# A helical minibinder against phage baseplate assembly protein W

## The starting interface

We began with a 63-residue minibinder that laid two of its helices against phage baseplate assembly protein W from Plesiomonas shigelloides.

The target sequence: MFGMDARTGRTLRGFEQLASRLQQLFTTRQGSRYRRRAFGCHVPDYLGRNVSPDVALLIKADMFDAMADPANGITDFSPKRIELKPADAGFFVSIFGHYEGEYVEVKVHV

The starting design: MLSKSERIRIAKTLIRAARRAKRQGMPESYDFLLSEAEELLEVIEKYDDDPETIEALRRMIAA

The two are predicted to dock like this:
Amino acid sequence: MFGMDARTGRTLRGFEQLASRLQQLFTTRQGSRYRRRAFGCHVPDYLGRNVSPDVALLIKADMFDAMADPANGITDFSPKRIELKPADAGFFVSIFGHYEGEYVEVKVHV
Amino acid sequence: MLSKSERIRIAKTLIRAARRAKRQGMPESYDFLLSEAEELLEVIEKYDDDPETIEALRRMIAA
Repeated sequence: MFGMDARTGRTLRGFEQLASRLQQLFTTRQGSRYRRRAFGCHVPDYLGRNVSPDVALLIKADMFDAMADPANGITDFSPKRIELKPADAGFFVSIFGHYEGEYVEVKVHV
Repeated sequence: MLSKSERIRIAKTLIRAARRAKRQGMPESYDFLLSEAEELLEVIEKYDDDPETIEALRRMIAA
């Protein structure tokens, strides 16, 4: 039996925290949290609409902008590419970028 | 088909997001957003014939 040691707990916990933070970010309308009103994005404003290429572009732009906003606290992640796939409700989203120097894919459902 | 006003609004959104990505040291985000904005500027230039708007948008990019 050949197993591989798990990656250090720090790296695994850091990546899981990034994925959780991005999931929270893209499902939180900015201004909706009492104690963190600056936290959030505008992506929820597009949910329930027909998705045209132009709406998809606006969603991606808002996601990139929200990840860049210091108020949202996304650290050590530099996004490069976003893929959107329609879902029955919202979107399946893949965010590609560099996390702590490694190229990663983060999947979220919005 | 997008209207002229919608194309301009989308271009402004892209440019503002690109400027933040640049300020925050996210070059790959910047490259994507700017590339999409420039493609829209080409459409506006060819299709809408509004050179003042094009110049204003290009000034936003340069700022």

All the structures and binding effects here were predicted by computer, and none was measured.

The binder's first helix ran along a target helix with both hydrophobic and acidic side chains. Binder Leu2, just ahead of that first helix, rested on target Asp54. Binder Ile10 and Thr13 met target Leu58, Leu14 met Leu57, and Ala17 met Asp65. Farther along, binder Arg20 formed salt bridges with target Asp65 and Asp69, while Gln24 touched Ala68 and Pro70.

In the binder's connecting loop, Met26 lay against target Met67, Ala68 and Pro79. From the second helix, Glu28 reached target Lys80 and His98, and Ser29 hydrogen-bonded to the backbone of target Pro79 through both its side chain and its own backbone. Binder Ser29, Phe32 and Leu33 gathered around target Phe64.

A script chose the swaps, which are all in the binder. Each candidate was made from, and compared with, the incumbent, the best design so far.

## Along the target helix, from Leu57 to Asp69

The first candidate, K4P/A21Y, was far inferior to the start by the score. Binder Ala21 had only grazed target Ala68, whereas tyrosine hydrogen-bonded to its backbone and also reached Pro79. But the binder shifted, and its Thr13 and Leu14 left target Leu58 and Leu57. Position 4 made no lasting contact either way, though proline may have disturbed the first helix.

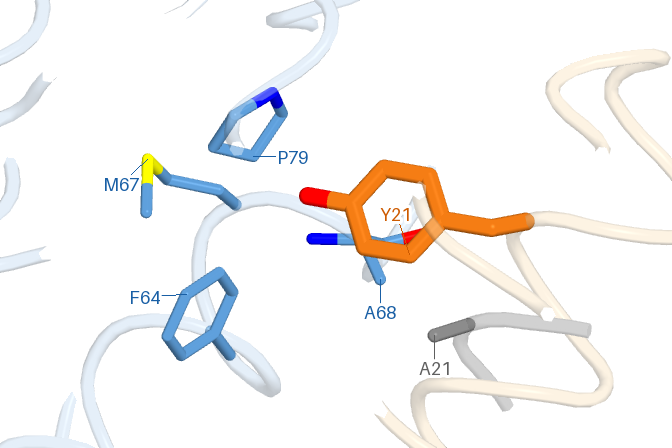
A21Y beside target Phe64, Met67, Ala68 and Pro79, with the old side chain gray, the new one orange and target residues blue. Throughout, dashed lines are the polar contacts of just the one model drawn; some don't hold up in repeat predictions, and the text doesn't count them.

R9K/L14A also scored as far inferior. Lysine lacked the light touch of binder Arg9 on target Leu58. Ala14 still reached target Leu57, but binder Ala17 and Arg20 stopped packing against Asp65. Perhaps the smaller side chain at 14 let the first helix settle differently.

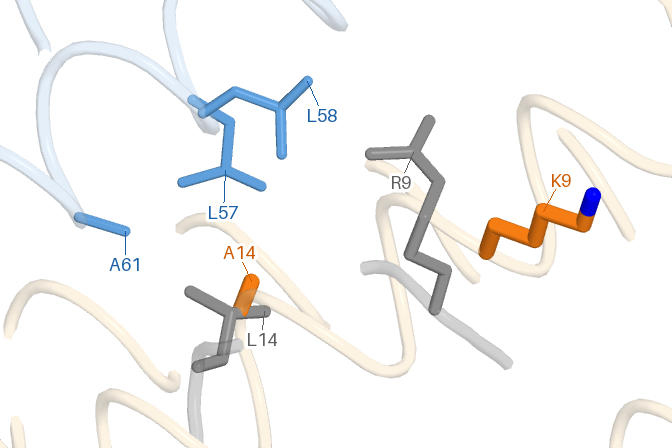
L14A and R9K near target Leu57, Leu58 and Ala61.

With Q24M/F32D, the result was inferior by a wide margin, and the binder could not be placed reliably. Its Phe32 had covered target Leu57 and Phe64, where a charged aspartate would plausibly be costly to bury. Replacing Gln24, beside target Ala68 and Pro70, may have contributed.

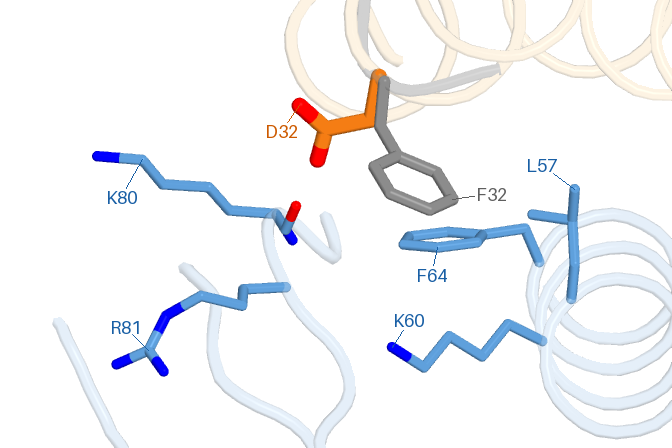
F32D, laid onto the earlier pose, with target Leu57, Lys60, Phe64 and Arg81.

Next came R9Y/A21L, which the score judged greatly inferior. Binder Tyr9 only brushed target Leu58, as arginine had. Leu21 reached target Phe64, but binder Ala17 and Arg20 lost packing on Asp65. Two larger residues at 21 had now gained contacts while others were lost, suggesting limited room there.

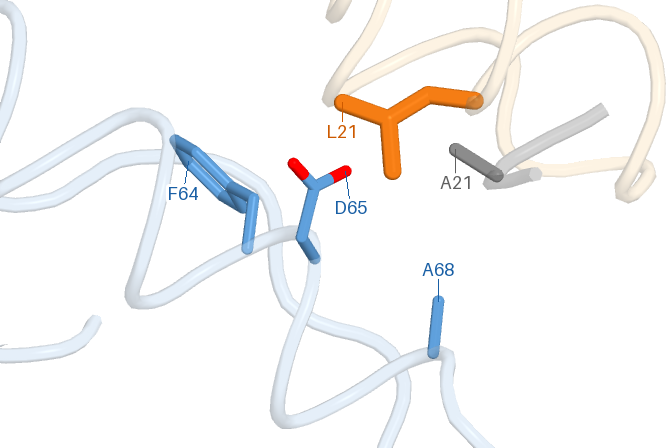
A21L among target Phe64, Asp65 and Ala68.

## The connecting loop and its flanking helices

R20N/M26K was superior by the score and became the incumbent. Binder Asn20 traded arginine's salt bridges for a hydrogen bond to target Asp65, and binder Arg16 picked up a salt bridge to that same aspartate. In the loop, Lys26 kept methionine's contact with target Ala68, gave up Met67 and Pro79, and hydrogen-bonded to the backbone of Ile74 and Phe77. Lysine can donate hydrogen bonds to exposed carbonyls, as methionine's side chain cannot. That may explain the gain, although the two swaps were not separated.

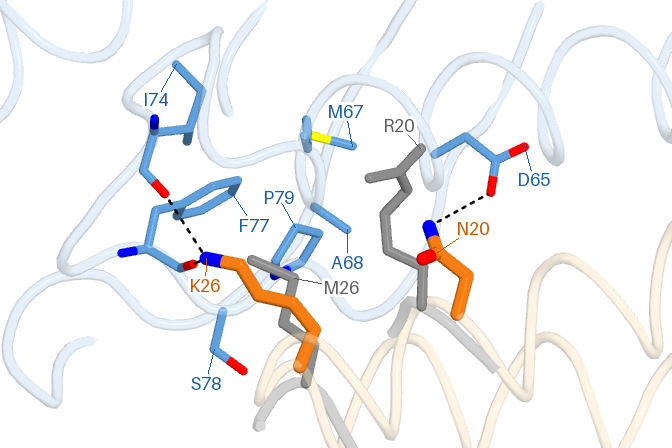
M26K and R20N with target Asp65, Ala68, Ile74 and Phe77.

Against this incumbent, T13K/S29T proved far inferior, and no dependable pose emerged. Binder Thr13 had rested on target Leu58, and Ser29 had sat against Phe64 while bonding to Pro79. Threonine keeps serine's hydroxyl but adds a methyl that might crowd this spot. From this candidate alone, either swap could have been responsible.

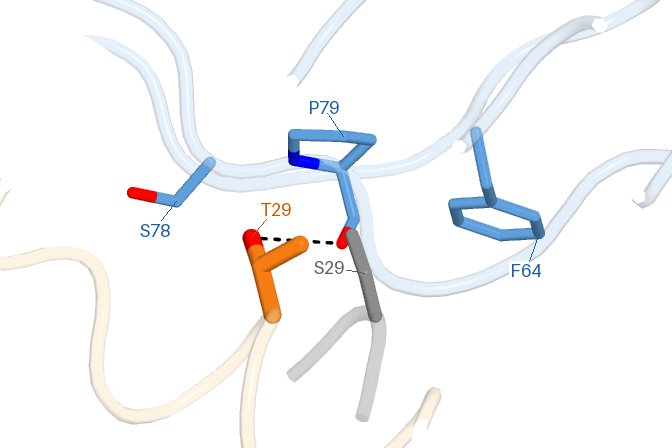
S29T beside target Phe64, Ser78 and Pro79.

The pair L33S/E36Y was much inferior by the score. Binder Ser33 scarcely reached target Phe64, which leucine had covered, while Tyr36 met Leu57 as glutamate had. The binder moved, and its Ile10 came off target Asp54 and Leu57. A small polar residue was probably a poor partner for the aromatic ring.

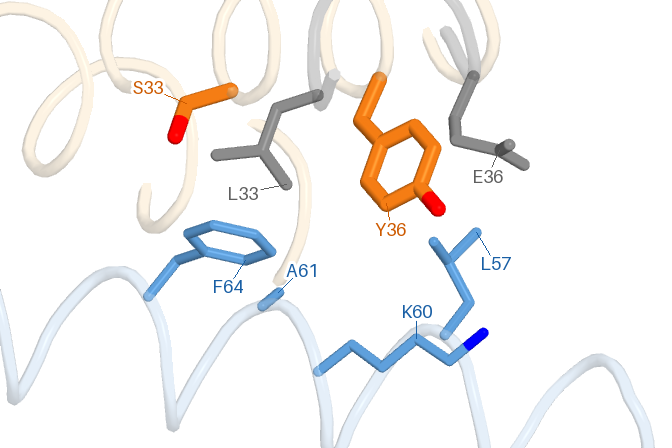
E36Y and L33S facing target Leu57, Lys60, Ala61 and Phe64.

R16K/K26M/S29T came out far inferior, with no trustworthy placement. Restoring methionine removed the amine that had bonded to target Ile74 and Phe77. The other swaps altered the binder's partners for target Asp65 and Pro79, so several polar anchors changed at once.

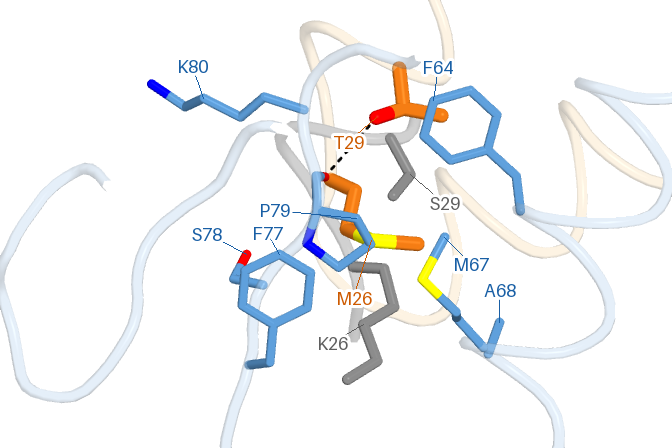
K26M and S29T near target Phe64, Ala68, Phe77 and Pro79.

For I10H/R16K/S29W, the verdict was again far inferior, and the pose was uncertain. Tryptophan would be hard to fit where binder Ser29 approached the target backbone. Histidine also put a polar ring where Ile10 had met target Leu57 and Leu58, while Lys16 kept the charge that had paired with Asp65.

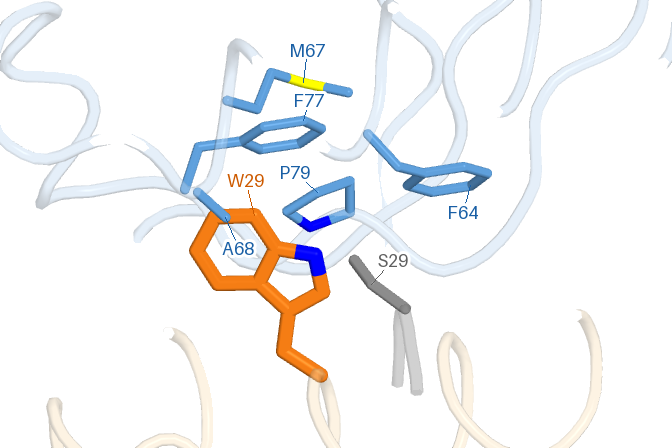
S29W among target Phe64, Met67, Phe77 and Pro79.

N20R/D31E/L33V scored as heavily inferior and gave no reliable complex. Binder Asn20 had bonded to target Asp65, Leu33 had touched Phe64, and Asp31 had no regular partner. Arginine at 20 had been accommodated in the starting design, so its return was not an obvious explanation.

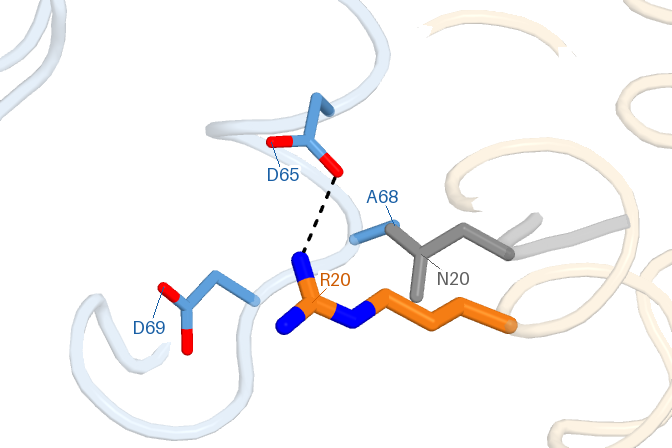
N20R beside target Asp65, Ala68 and Asp69.

## Around target Ala61, Asp62 and Phe64

M1S/T13K scored as superior, and both swaps were carried forward. Position 1 had no steady partner before or after. Binder Lys13 kept threonine's contact with target Leu58, added Ala61 and formed a salt bridge with Asp62, although binder Arg16 lost its bridge to Asp65. Lysine seemed suited to this mixed surface, with a hydrocarbon stem for the nonpolar part and a charged tip for the acid. This also cast suspicion on S29T in the earlier pairing with T13K.

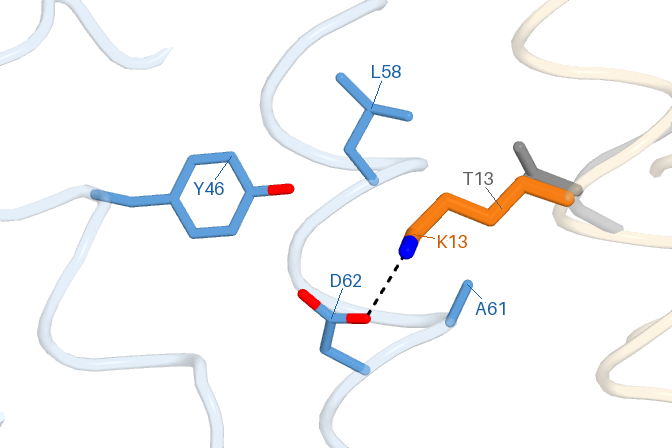
T13K with target Tyr46, Leu58, Ala61 and Asp62.

L14F/L33V was far inferior to that new incumbent. Binder Phe14 pressed on target Leu57 and Ala61, which leucine had by then only skimmed, and Val33 still met Phe64. The pose shifted, separating binder Ile10 from target Asp54 and Lys13 from Leu58. These contacts did not clearly explain the drop, though valine is shorter than leucine and less suited to a helix.

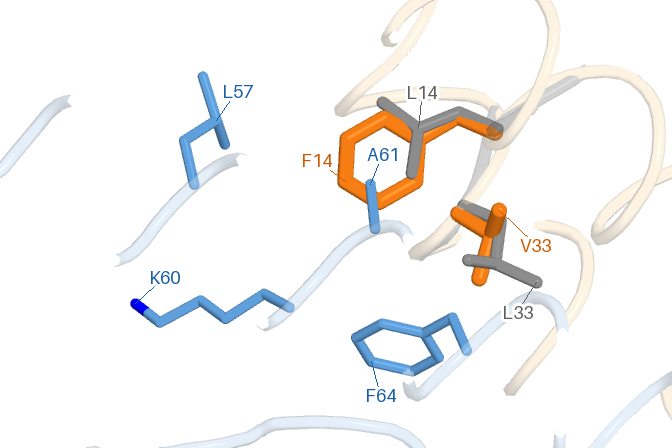
L14F and L33V near target Leu57, Ala61 and Phe64, with the old binder laid onto the new pose.

Then came S29T/S35N, greatly inferior by the score. Binder Thr29 kept a hydrogen bond to target Pro79, but the binder moved, and serine's backbone-to-backbone bond and contact with Phe64 were gone. Position 35 stayed out of the interface, making threonine the likelier cause.

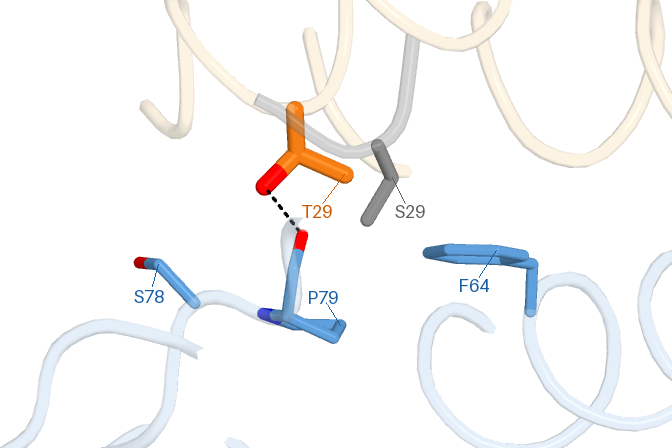
S29T with target Phe64, Ser78 and Pro79.

R9I/S29T likewise ranked as far inferior. Ile9 lost the contact that binder Arg9 had been making with target Leu58. Thr29 bonded to and leaned on target Pro79 in another shifted pose, and binder Asn20 lost its bond to Asp65. S29T had now fared badly with every set of companions, suggesting that its extra methyl was poorly tolerated.

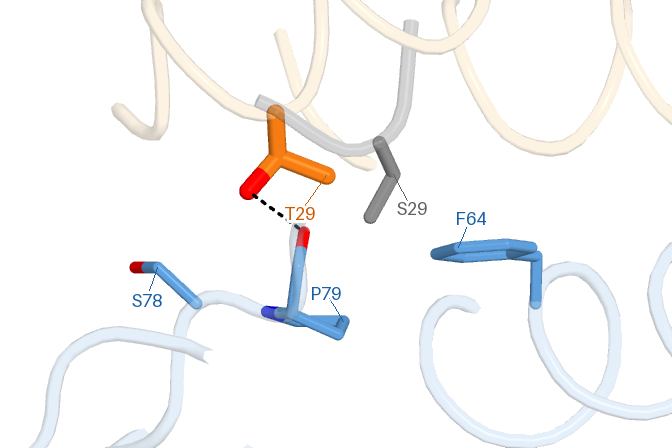
S29T next to target Phe64, Ser78 and Pro79.

## The binder's amino terminus and first helix

The candidate L2R/I10H/L33M was inferior by a large margin, and its position on the target was unresolved. Binder Leu2 and Ile10 had covered target Asp54, with Ile10 also on Leu57 and Leu58, while Leu33 had met Phe64. Arginine might have paired with the aspartate, but any such benefit was apparently outweighed.

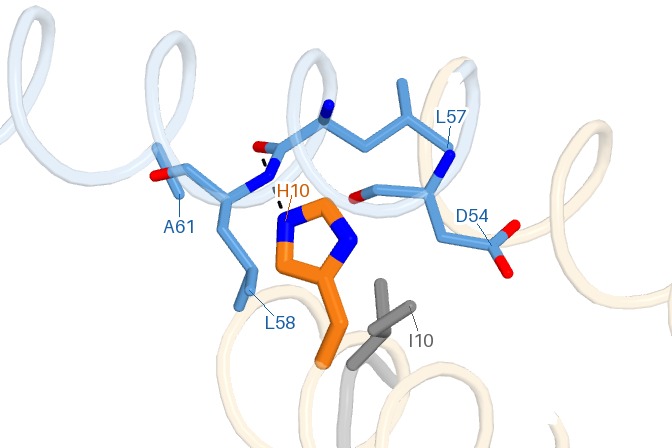
I10H near target Asp54, Leu57, Leu58 and Ala61.

I10T/L14F/F32I turned out superior by the score and took over as incumbent. Binder Thr10 kept only a light touch where isoleucine had packed, Phe14 settled onto target Leu57 and Ala61, and Ile32 met Lys80 instead of phenylalanine's Phe64 and Arg81. The binder shifted, and its Ser1 and Leu2 gained backbone hydrogen bonds to target Asp54. Binder Glu6 was no longer close to that like charge, while Asn20 lost its bond to target Asp65.

L14F had earlier been part of a far inferior candidate, so context mattered. Perhaps smaller residues at 10 and 32 made room for the ring, or keeping Leu33 was decisive.

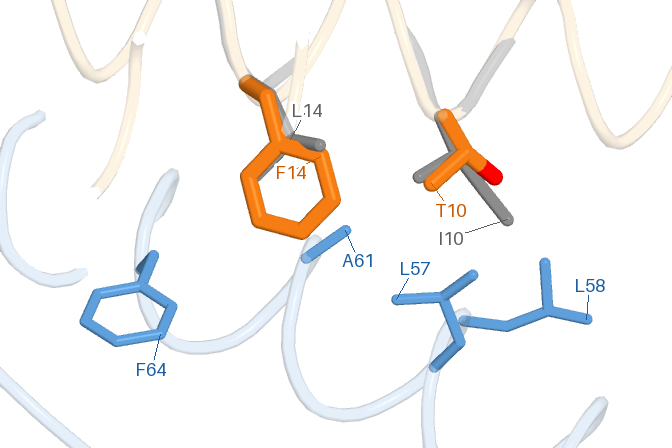
I10T and L14F facing target Leu57, Leu58 and Ala61, with the old binder laid onto the new pose.

F14L/A56E was far inferior by the score. Back as leucine, binder residue 14 lost target Leu57 and hardly reached Ala61. Binder position 56, on the third helix, had no lasting target contact in either form. The missing ring was therefore the likelier cause, though glutamate could have affected the binder itself.

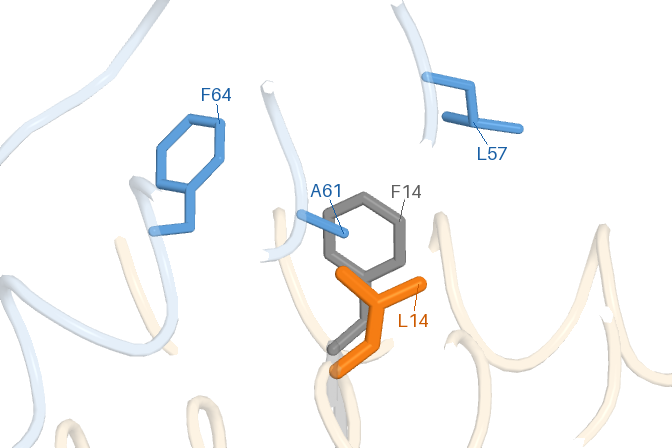
F14L beside target Leu57, Ala61 and Phe64.

With A17W/Q24M, the score was much inferior. Binder Trp17 lay on target Phe64 and Ala68 and bonded to Asp65, all of which alanine had merely grazed. Met24, however, lost glutamine's hydrogen bond to the backbone of target Ala68. The pose changed, and binder Ser1 let go of target Asp54. The bulky ring may have won its contacts by displacing the helix.

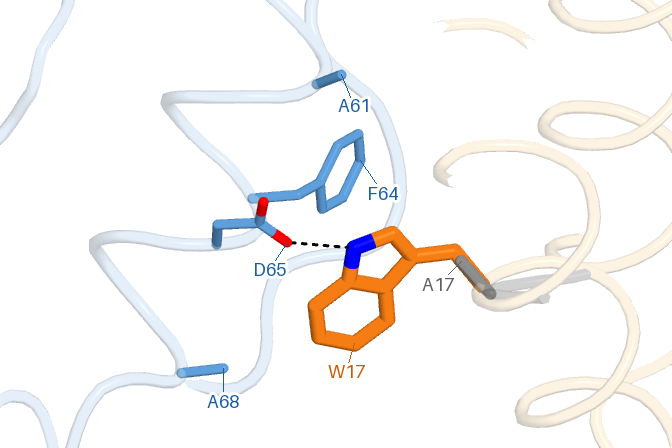
A17W near target Phe64, Asp65 and Ala68, with the old binder laid onto the new pose.

S1N/L2Y/Q24L emerged as far inferior, without a credible pose. Leucine's side chain could not reproduce the bond from binder Gln24 to target Ala68. Binder Ser1 and Leu2 had held target Asp54 through their backbone, but larger side chains might have upset that fit and Leu2's packing on Leu58.

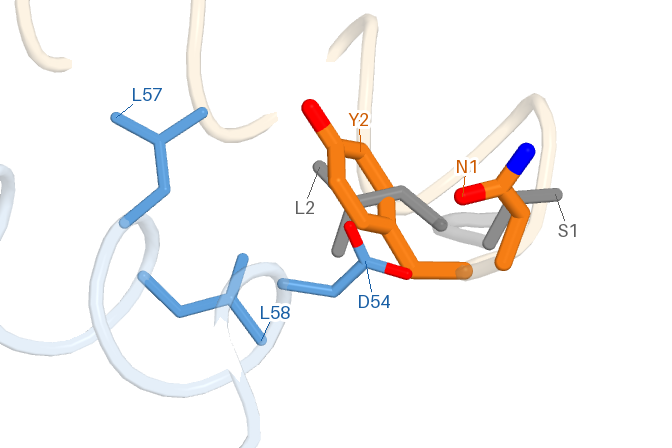
L2Y and S1N with target Asp54, Leu57 and Leu58.

## The whole interface

The best design overall carried M1S/I10T/T13K/L14F/R20N/M26K/F32I. It was far superior to the start by the score, and its interface was predicted with confidence.

Its sequence: SLSKSERIRTAKKFIRAARNAKRQGKPESYDILLSEAEELLEVIEKYDDDPETIEALRRMIAA

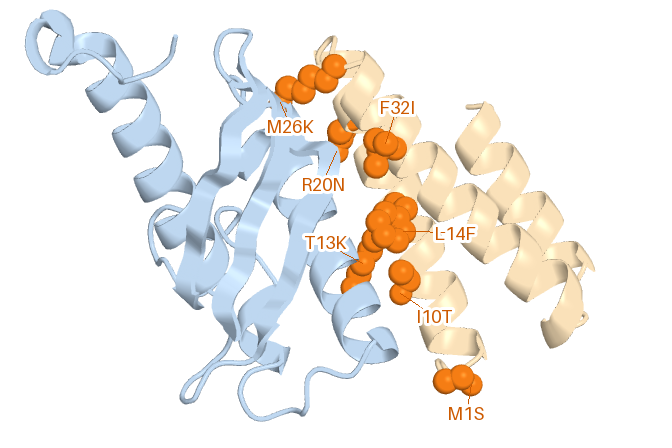
The final complex, with the target pale blue, the binder pale orange and side chains that differ from the start as orange spheres.

So what did this target want? Along its helix, the predictions favored hydrophobic cover flanked by partners for the acids. The backbone of binder Ser1 and Leu2 bonded to target Asp54, and Leu2 covered Leu58. An aromatic Phe14, accompanied by smaller residues at 10 and 32, lay on target Leu57 and Ala61, and Leu33 covered Phe64. The binder's long, positive Lys13 and Arg16 paired with target Asp62 and Asp65.

At the other end of the site, the predictions favored polar side chains that could reach the target's backbone: binder Gln24 for Ala68, Lys26 for Ile74 and Phe77, and a small Ser29 for Pro79. Beside them, the binder's acidic Glu28 engaged target Lys80 and His98, and Ile32 rested on Lys80.

The changes to avoid in the binder, judging from swaps that always came in groups, were anything larger than serine at 29, bulk at 17 or 21, an acid at 32, a nonpolar residue at 24, and replacement of Leu33. A new local contact often came with losses elsewhere, so predicted binding seemed to depend on how the whole binder sat.